# Reading a helical minibinder against a YceI-like domain

A tyrosine sits in one of the target's loops, offering a binder both an aromatic ring and a hydroxyl. The site around it includes greasy side chains on strands and loops, and a helical stretch bearing arginines and a histidine. The target is a lipid/polyisoprenoid-binding YceI-like domain-containing protein from Cytophagales.

Target sequence: MKKTIFILFAFLLVSQINFAQDAYKLDNLHTSVRFKVQHLGVALFTGGFDQFEGTLKYAPEKLKDASLTFKVKVNSVNTGNNRRNAHLQKEDFFDAEKYPEMTFKSTYFKKGKNSKDILVDGMLTIRGVTKAVTFKVKDLGARDIPNFGFRRGFTATTQIKRSEFGVNYGLKQKLLGDEVTIEVFTEFIKSK

Starting binder, 64 residues: MEHMTESEAEEALLEMLMAIYYQIAEMIAEAIANGDGELQQELQAIVDDIFDLIYEIDRRKKSQ

All structures here are predictions, and every effect on binding is computed from them rather than measured.

The starting design, our first lead, meets the site with two helices. Helix 1 lays Y21 and Y22 near the target's L40 and its Q173–L175 loop. Helix 2 brings F51, Y55 and D58 to that tyrosine, the target's Y169, and D52 to the target's R84.

## A29->I and D58->N

Together, A29->I in helix 1 and D58->N in helix 2 are computed to be strongly unfavorable. In the current lead, A29 only grazes the target's V42, while D58 hydrogen-bonds to the target's Y169. Asparagine may be a poorer acceptor, or isoleucine too bulky, but the variant has no reliable placement from which to judge.

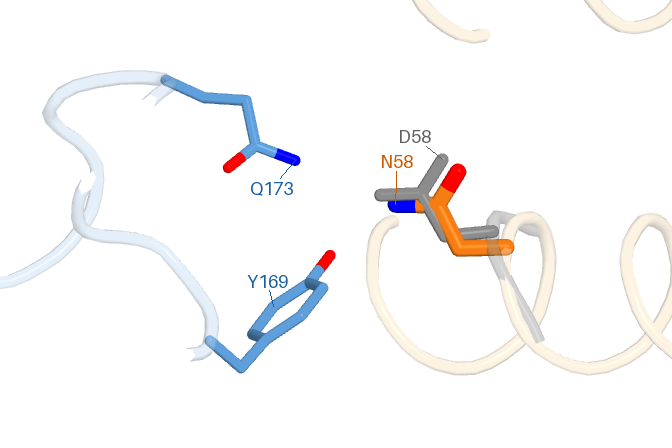
D58->N laid onto the earlier pose, with the old side chain in gray, the new in orange, and target residues Y169 and Q173 in blue. Each close-up shows one of several predicted models, with close polar atoms joined by dashes; the description keeps to bonds found in a majority of the models.

## Y21->S and Y55->F

With Y21->S and Y55->F, the design is expected to be a far weaker binder. Y21 hydrogen-bonds to the target's H39 and L175 backbone, and Y55 to the target's D92. Serine lacks the reach and phenylalanine the hydroxyl, so either could explain why the model no longer settles on a pose.

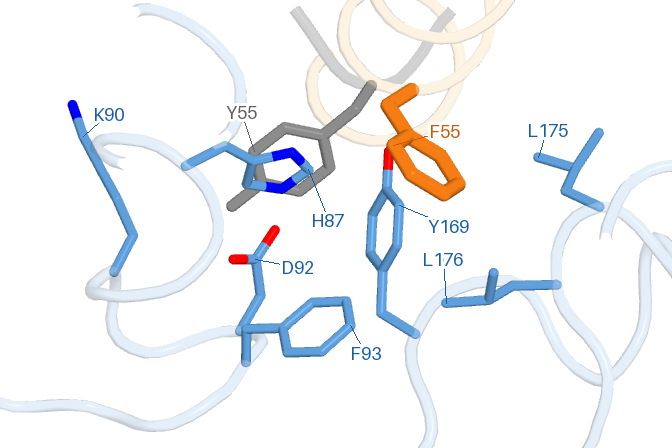
Y55->F among target residues H87, K90, D92, F93, Y169, L175 and L176.

## E56->D and K62->R

The helix 2 substitutions E56->D and K62->R are expected to enhance affinity. The shorter D56 keeps the hydrogen bond to the target's H87 and adds a salt bridge to its R83. R62 preserves the bridge to the target's D92, and the binder's unchanged R59 gains bridges to the target's E91 and D92. Better charge pairing is a plausible reason, though neither substitution is tested alone. This design becomes the current lead.

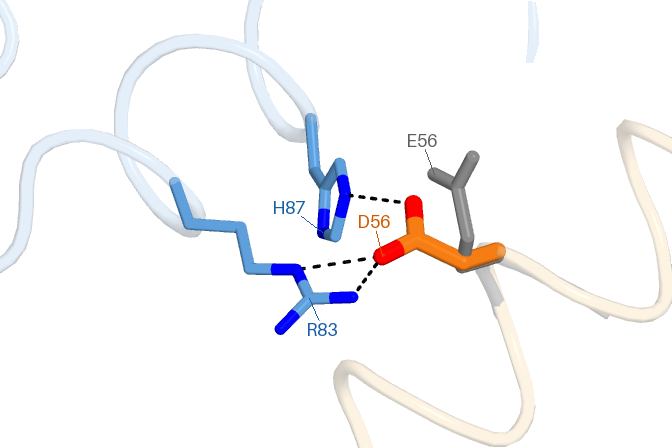
E56->D beside the target's R83 and H87.

## V47->Q and F51->L

Pairing V47->Q with F51->L is expected to reduce affinity sharply. V47 has no steady contact in the current lead, but F51 nestles among the target's F45, F93, Y169, L175 and L176. The variant's placement is uncertain, and the loss of that ring is the likelier cause.

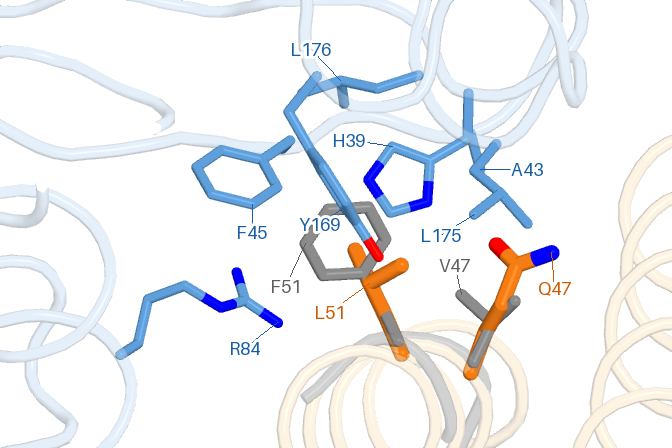
F51->L and V47->Q on the earlier pose, with target residues H39, A43, F45, R84, Y169, L175 and L176.

## I54->V and Y55->L

I54->V with Y55->L is computed to be highly unfavorable. I54 leans on the target's L175, while Y55 lies against the target's H87, K90, D92, F93 and Y169. Both replacements are smaller, and leucine cannot hydrogen-bond to that aspartate, which may be why no dependable complex emerges.

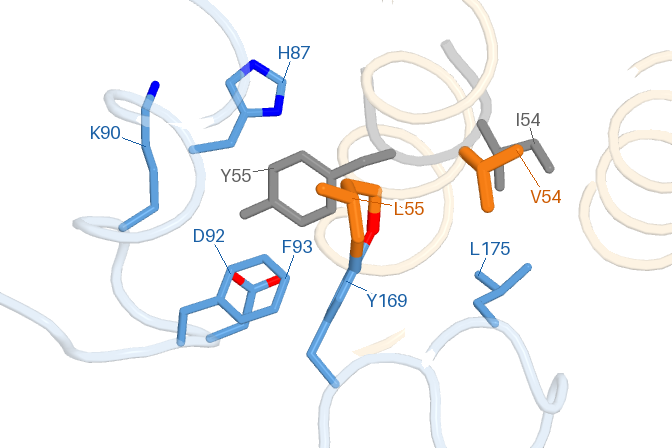
Y55->L and I54->V near target residues H87, K90, D92, F93, Y169 and L175.

## Y22->N and Y55->M

A much weaker binder is expected from Y22->N and Y55->M. Y22 reaches the backbone of the target's Q173, probably too far for asparagine. Methionine at 55 is flexible and has neither ring nor hydroxyl. The pose is unresolved, as with phenylalanine and leucine there, suggesting a need for tyrosine, although each case includes another substitution.

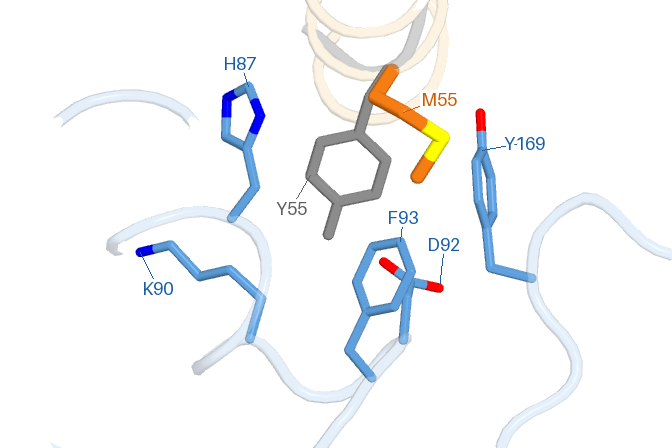
Y55->M on the earlier pose, with target residues H87, K90, D92, F93 and Y169.

## Y21->L and R59->A

Y21->L and R59->A are expected to reduce affinity greatly. Leucine cannot make Y21's hydrogen bonds to the target's H39 and L175 backbone. Alanine removes R59's possible repulsion from the target's K90, but also its bridges to the target's E91 and D92. With no trustworthy pose, the two losses cannot be weighed separately.

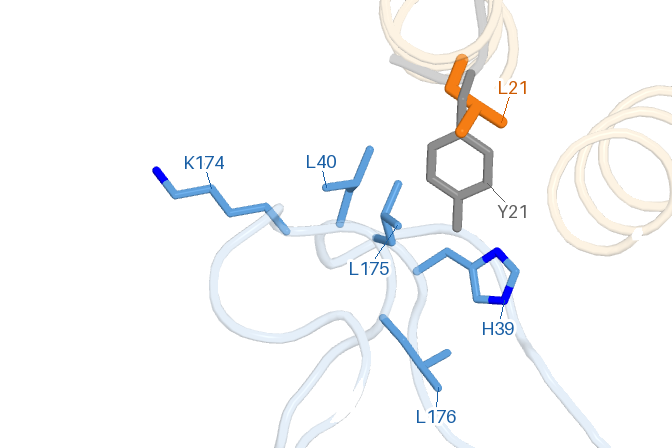
Y21->L on the earlier pose, with target residues H39, L40, K174, L175 and L176.

## Y21->H and L53->Y

The combination of Y21->H and L53->Y is computed to be very unfavorable. Histidine is aromatic and polar, yet may be too short to reach Y21's partners. L53 only brushes the target's R83, so its contacts say little about how a tyrosine would fit. The model cannot place this variant with confidence.

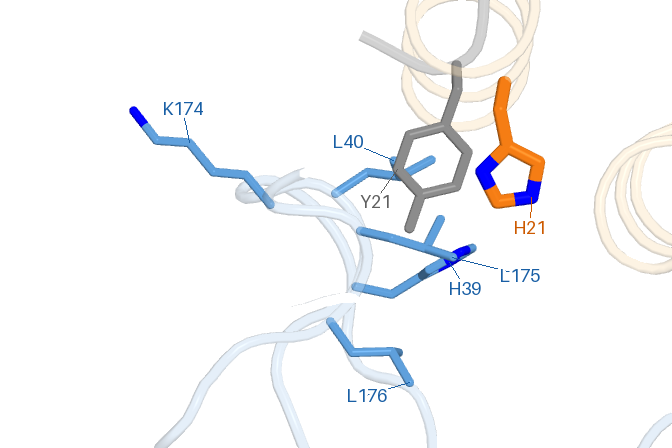
Y21->H near target residues H39, L40, K174, L175 and L176.

## Y22->F and D48->L

Y22->F and D48->L give what is expected to be a stronger binder. F22 gives up the hydrogen bond to the target's Q173 backbone and rests against its K174 and L175. L48 loses aspartate's polar links to the target's R84 but still touches it, and now meets the target's L44 and F45. Meanwhile the binder's D49 takes over the salt bridge. The pair seems to bury more nonpolar surface while keeping the arginine paired, and this design becomes the current lead.

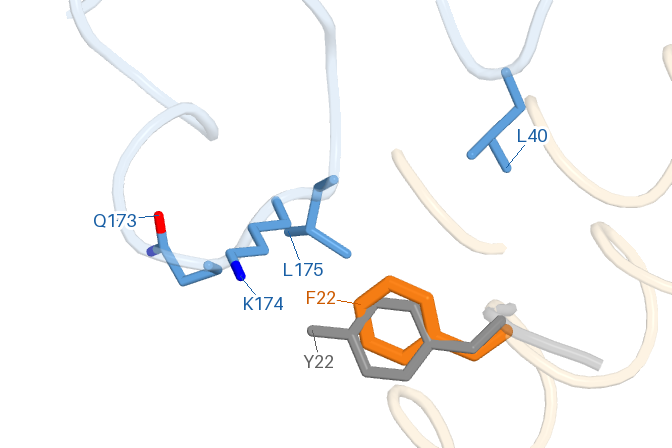
Y22->F beside target residues L40, Q173, K174 and L175.

## F51->L and L53->V

A large drop in affinity is expected from F51->L with L53->V. V53 skims the target's R83 just as leucine did. L51 still touches the target's L175 and L176 but loses F45, F93 and Y169. Every lost partner is aromatic, which suggests that this pocket needs a ring to fill it.

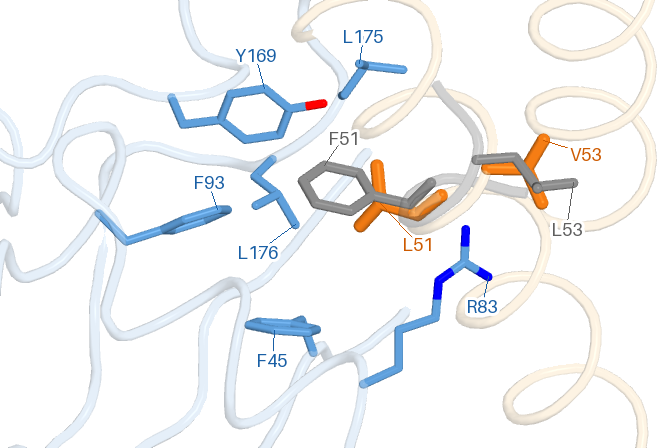
F51->L and L53->V with target residues F45, R83, F93, Y169, L175 and L176.

## L48->E and D49->E

Introducing L48->E and D49->E is computed to be strongly unfavorable. Glutamate at 48 would put a charge where leucine covers the target's L44 and F45, and a longer acid at 49 may misalign the bridge to the target's R84. No firm pose is available to check either idea.

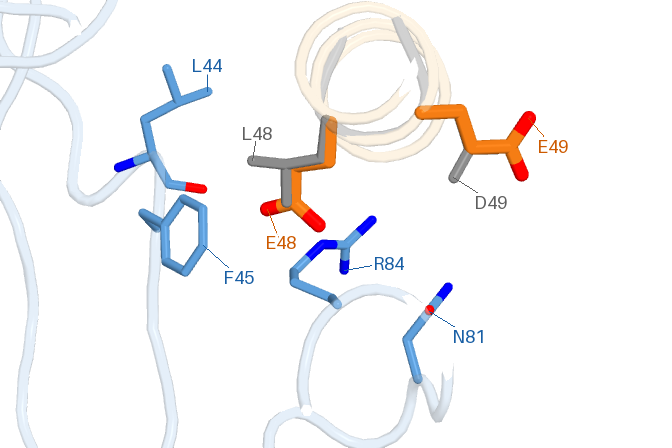
L48->E and D49->E on the earlier pose, with target residues L44, F45, N81 and R84.

## A25->Y and R59->H

The design carrying A25->Y and R59->H is expected to be a weaker binder. Alanine hardly reached the target's L40, whereas Y25 spreads over the target's H39, L40, V42 and L44. H59, however, loses the bridge to the target's E91 and only grazes its D92. The lost charge pairing may outweigh the added packing, or the tyrosine may itself fit poorly.

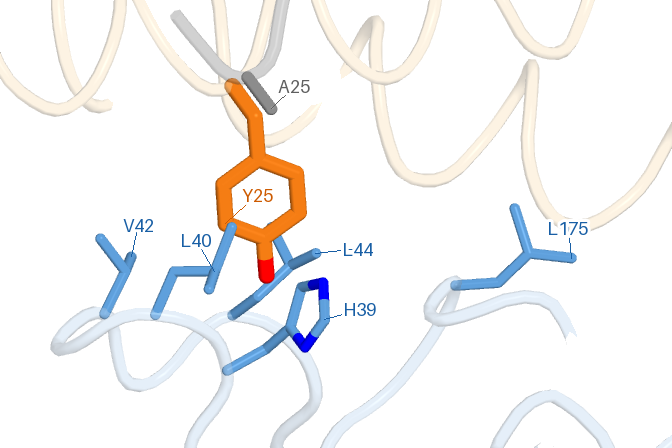
A25->Y against target residues H39, L40, V42, L44 and L175.

## F51->R and D52->E

F51->R with D52->E is expected to reduce affinity severely. Arginine would carry a charge into the target's hydrophobic pocket, and glutamate lengthens a side chain already touching the target's H87 and bridging to its R84. The binder's position becomes uncertain, so the contribution of E52 is unknown.

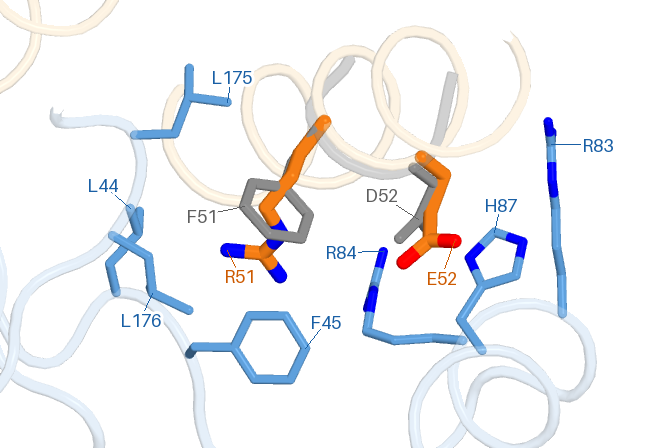
F51->R and D52->E on the earlier pose, with target residues L44, F45, R83, R84, H87, L175 and L176.

## A25->S and F51->I

A25->S and F51->I are computed to be deeply unfavorable. Serine is a small change at the edge of the target's L40, while isoleucine puts a branched, shorter chain in place of the ring. No convincing pose results. Greasiness alone seems insufficient at 51, as leucine also suggested.

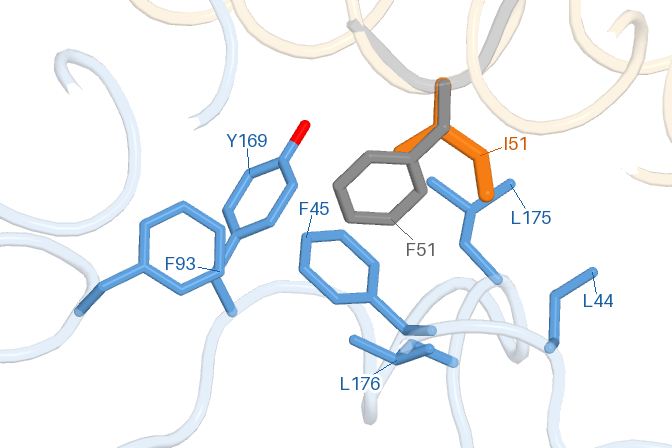
F51->I on the earlier pose, with target residues L44, F45, F93, Y169, L175 and L176.

## I28->H and I32->V

In helix 1, I28->H and I32->V are computed to be favorable. I28 scarcely met the target's V42, but H28 lies against the target's L44, and V32 keeps isoleucine's contact with the target's V42. The binder's Q44 gains a hydrogen bond to the backbone of the target's L44, while the binder's F22 loses touch with the target's K174. A closer fit along this strand may explain the gain, and the design becomes the current lead.

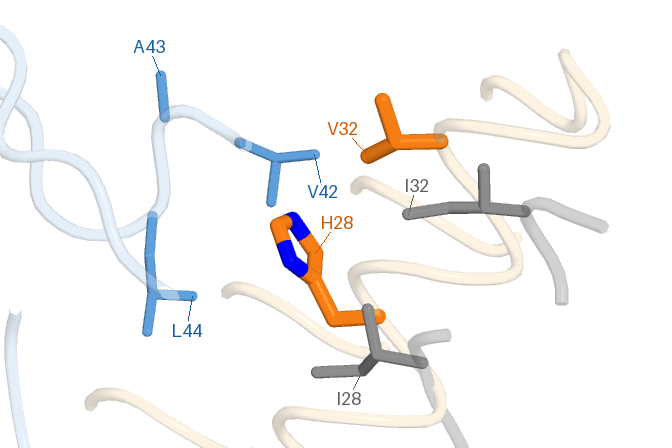
I28->H and I32->V beside target residues V42, A43 and L44.

## A9->R and D49->E

With A9->R and D49->E, a far weaker binder is expected. Position 9 in helix 1 makes no steady contact before or after, but E49 loses the bridge to the target's R84. The pose shifts: the binder's H28 slides from the target's L44 to V42, its F22 moves from the target's L175 to K174, and its V32 loses contact. Both designs with E49 fare poorly, suggesting that acid length matters here, though an indirect effect of R9 remains possible.

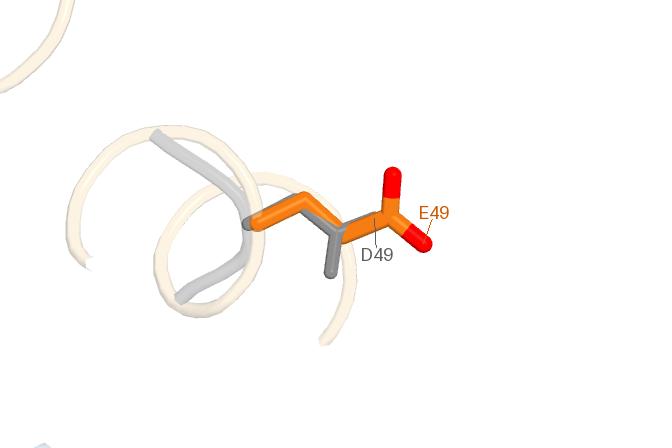
D49->E with the old binder laid onto the new pose, where no target residue is close enough to draw.

## The final design

The best design carries E56->D, K62->R, Y22->F, D48->L, I28->H and I32->V. It has a confidently modelled interface and is expected to be a far stronger binder than the start.

Final sequence: MEHMTESEAEEALLEMLMAIYFQIAEMHAEAVANGDGELQQELQAIVLDIFDLIYDIDRRKRSQ

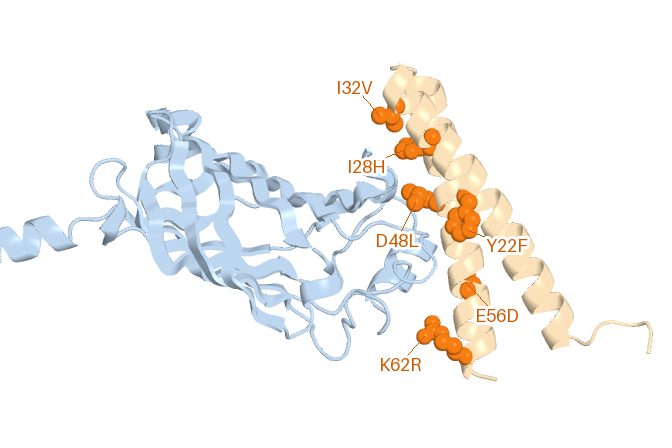
The final complex, with the target in pale blue, the binder in pale orange and the substituted side chains as orange spheres.

## What this target wants

Because substitutions came in pairs, each preference for a single position is an inference. The predictions favor an aromatic core: phenylalanine at binder position 51 for the pocket lined by the target's F45, F93 and Y169, tyrosine at 55 to reach the target's D92, and tyrosine at 21 for the target's L175 backbone.

Around that core, they favor nonpolar F22 and I54 against the target's L175, and L48, H28 and V32 along the target's V42–F45 strand. Polar positions do best when matched to their neighbours, with aspartates at 49, 52 and 56 facing the target's R83 and R84, D58 at the target's Y169, and arginines at 59 and 62 facing the target's E91–D92 loop.

The predictions argue against replacing the core aromatics, putting charge against the greasy patches, lengthening the acids beside the target's R84, or giving up the binder's R59.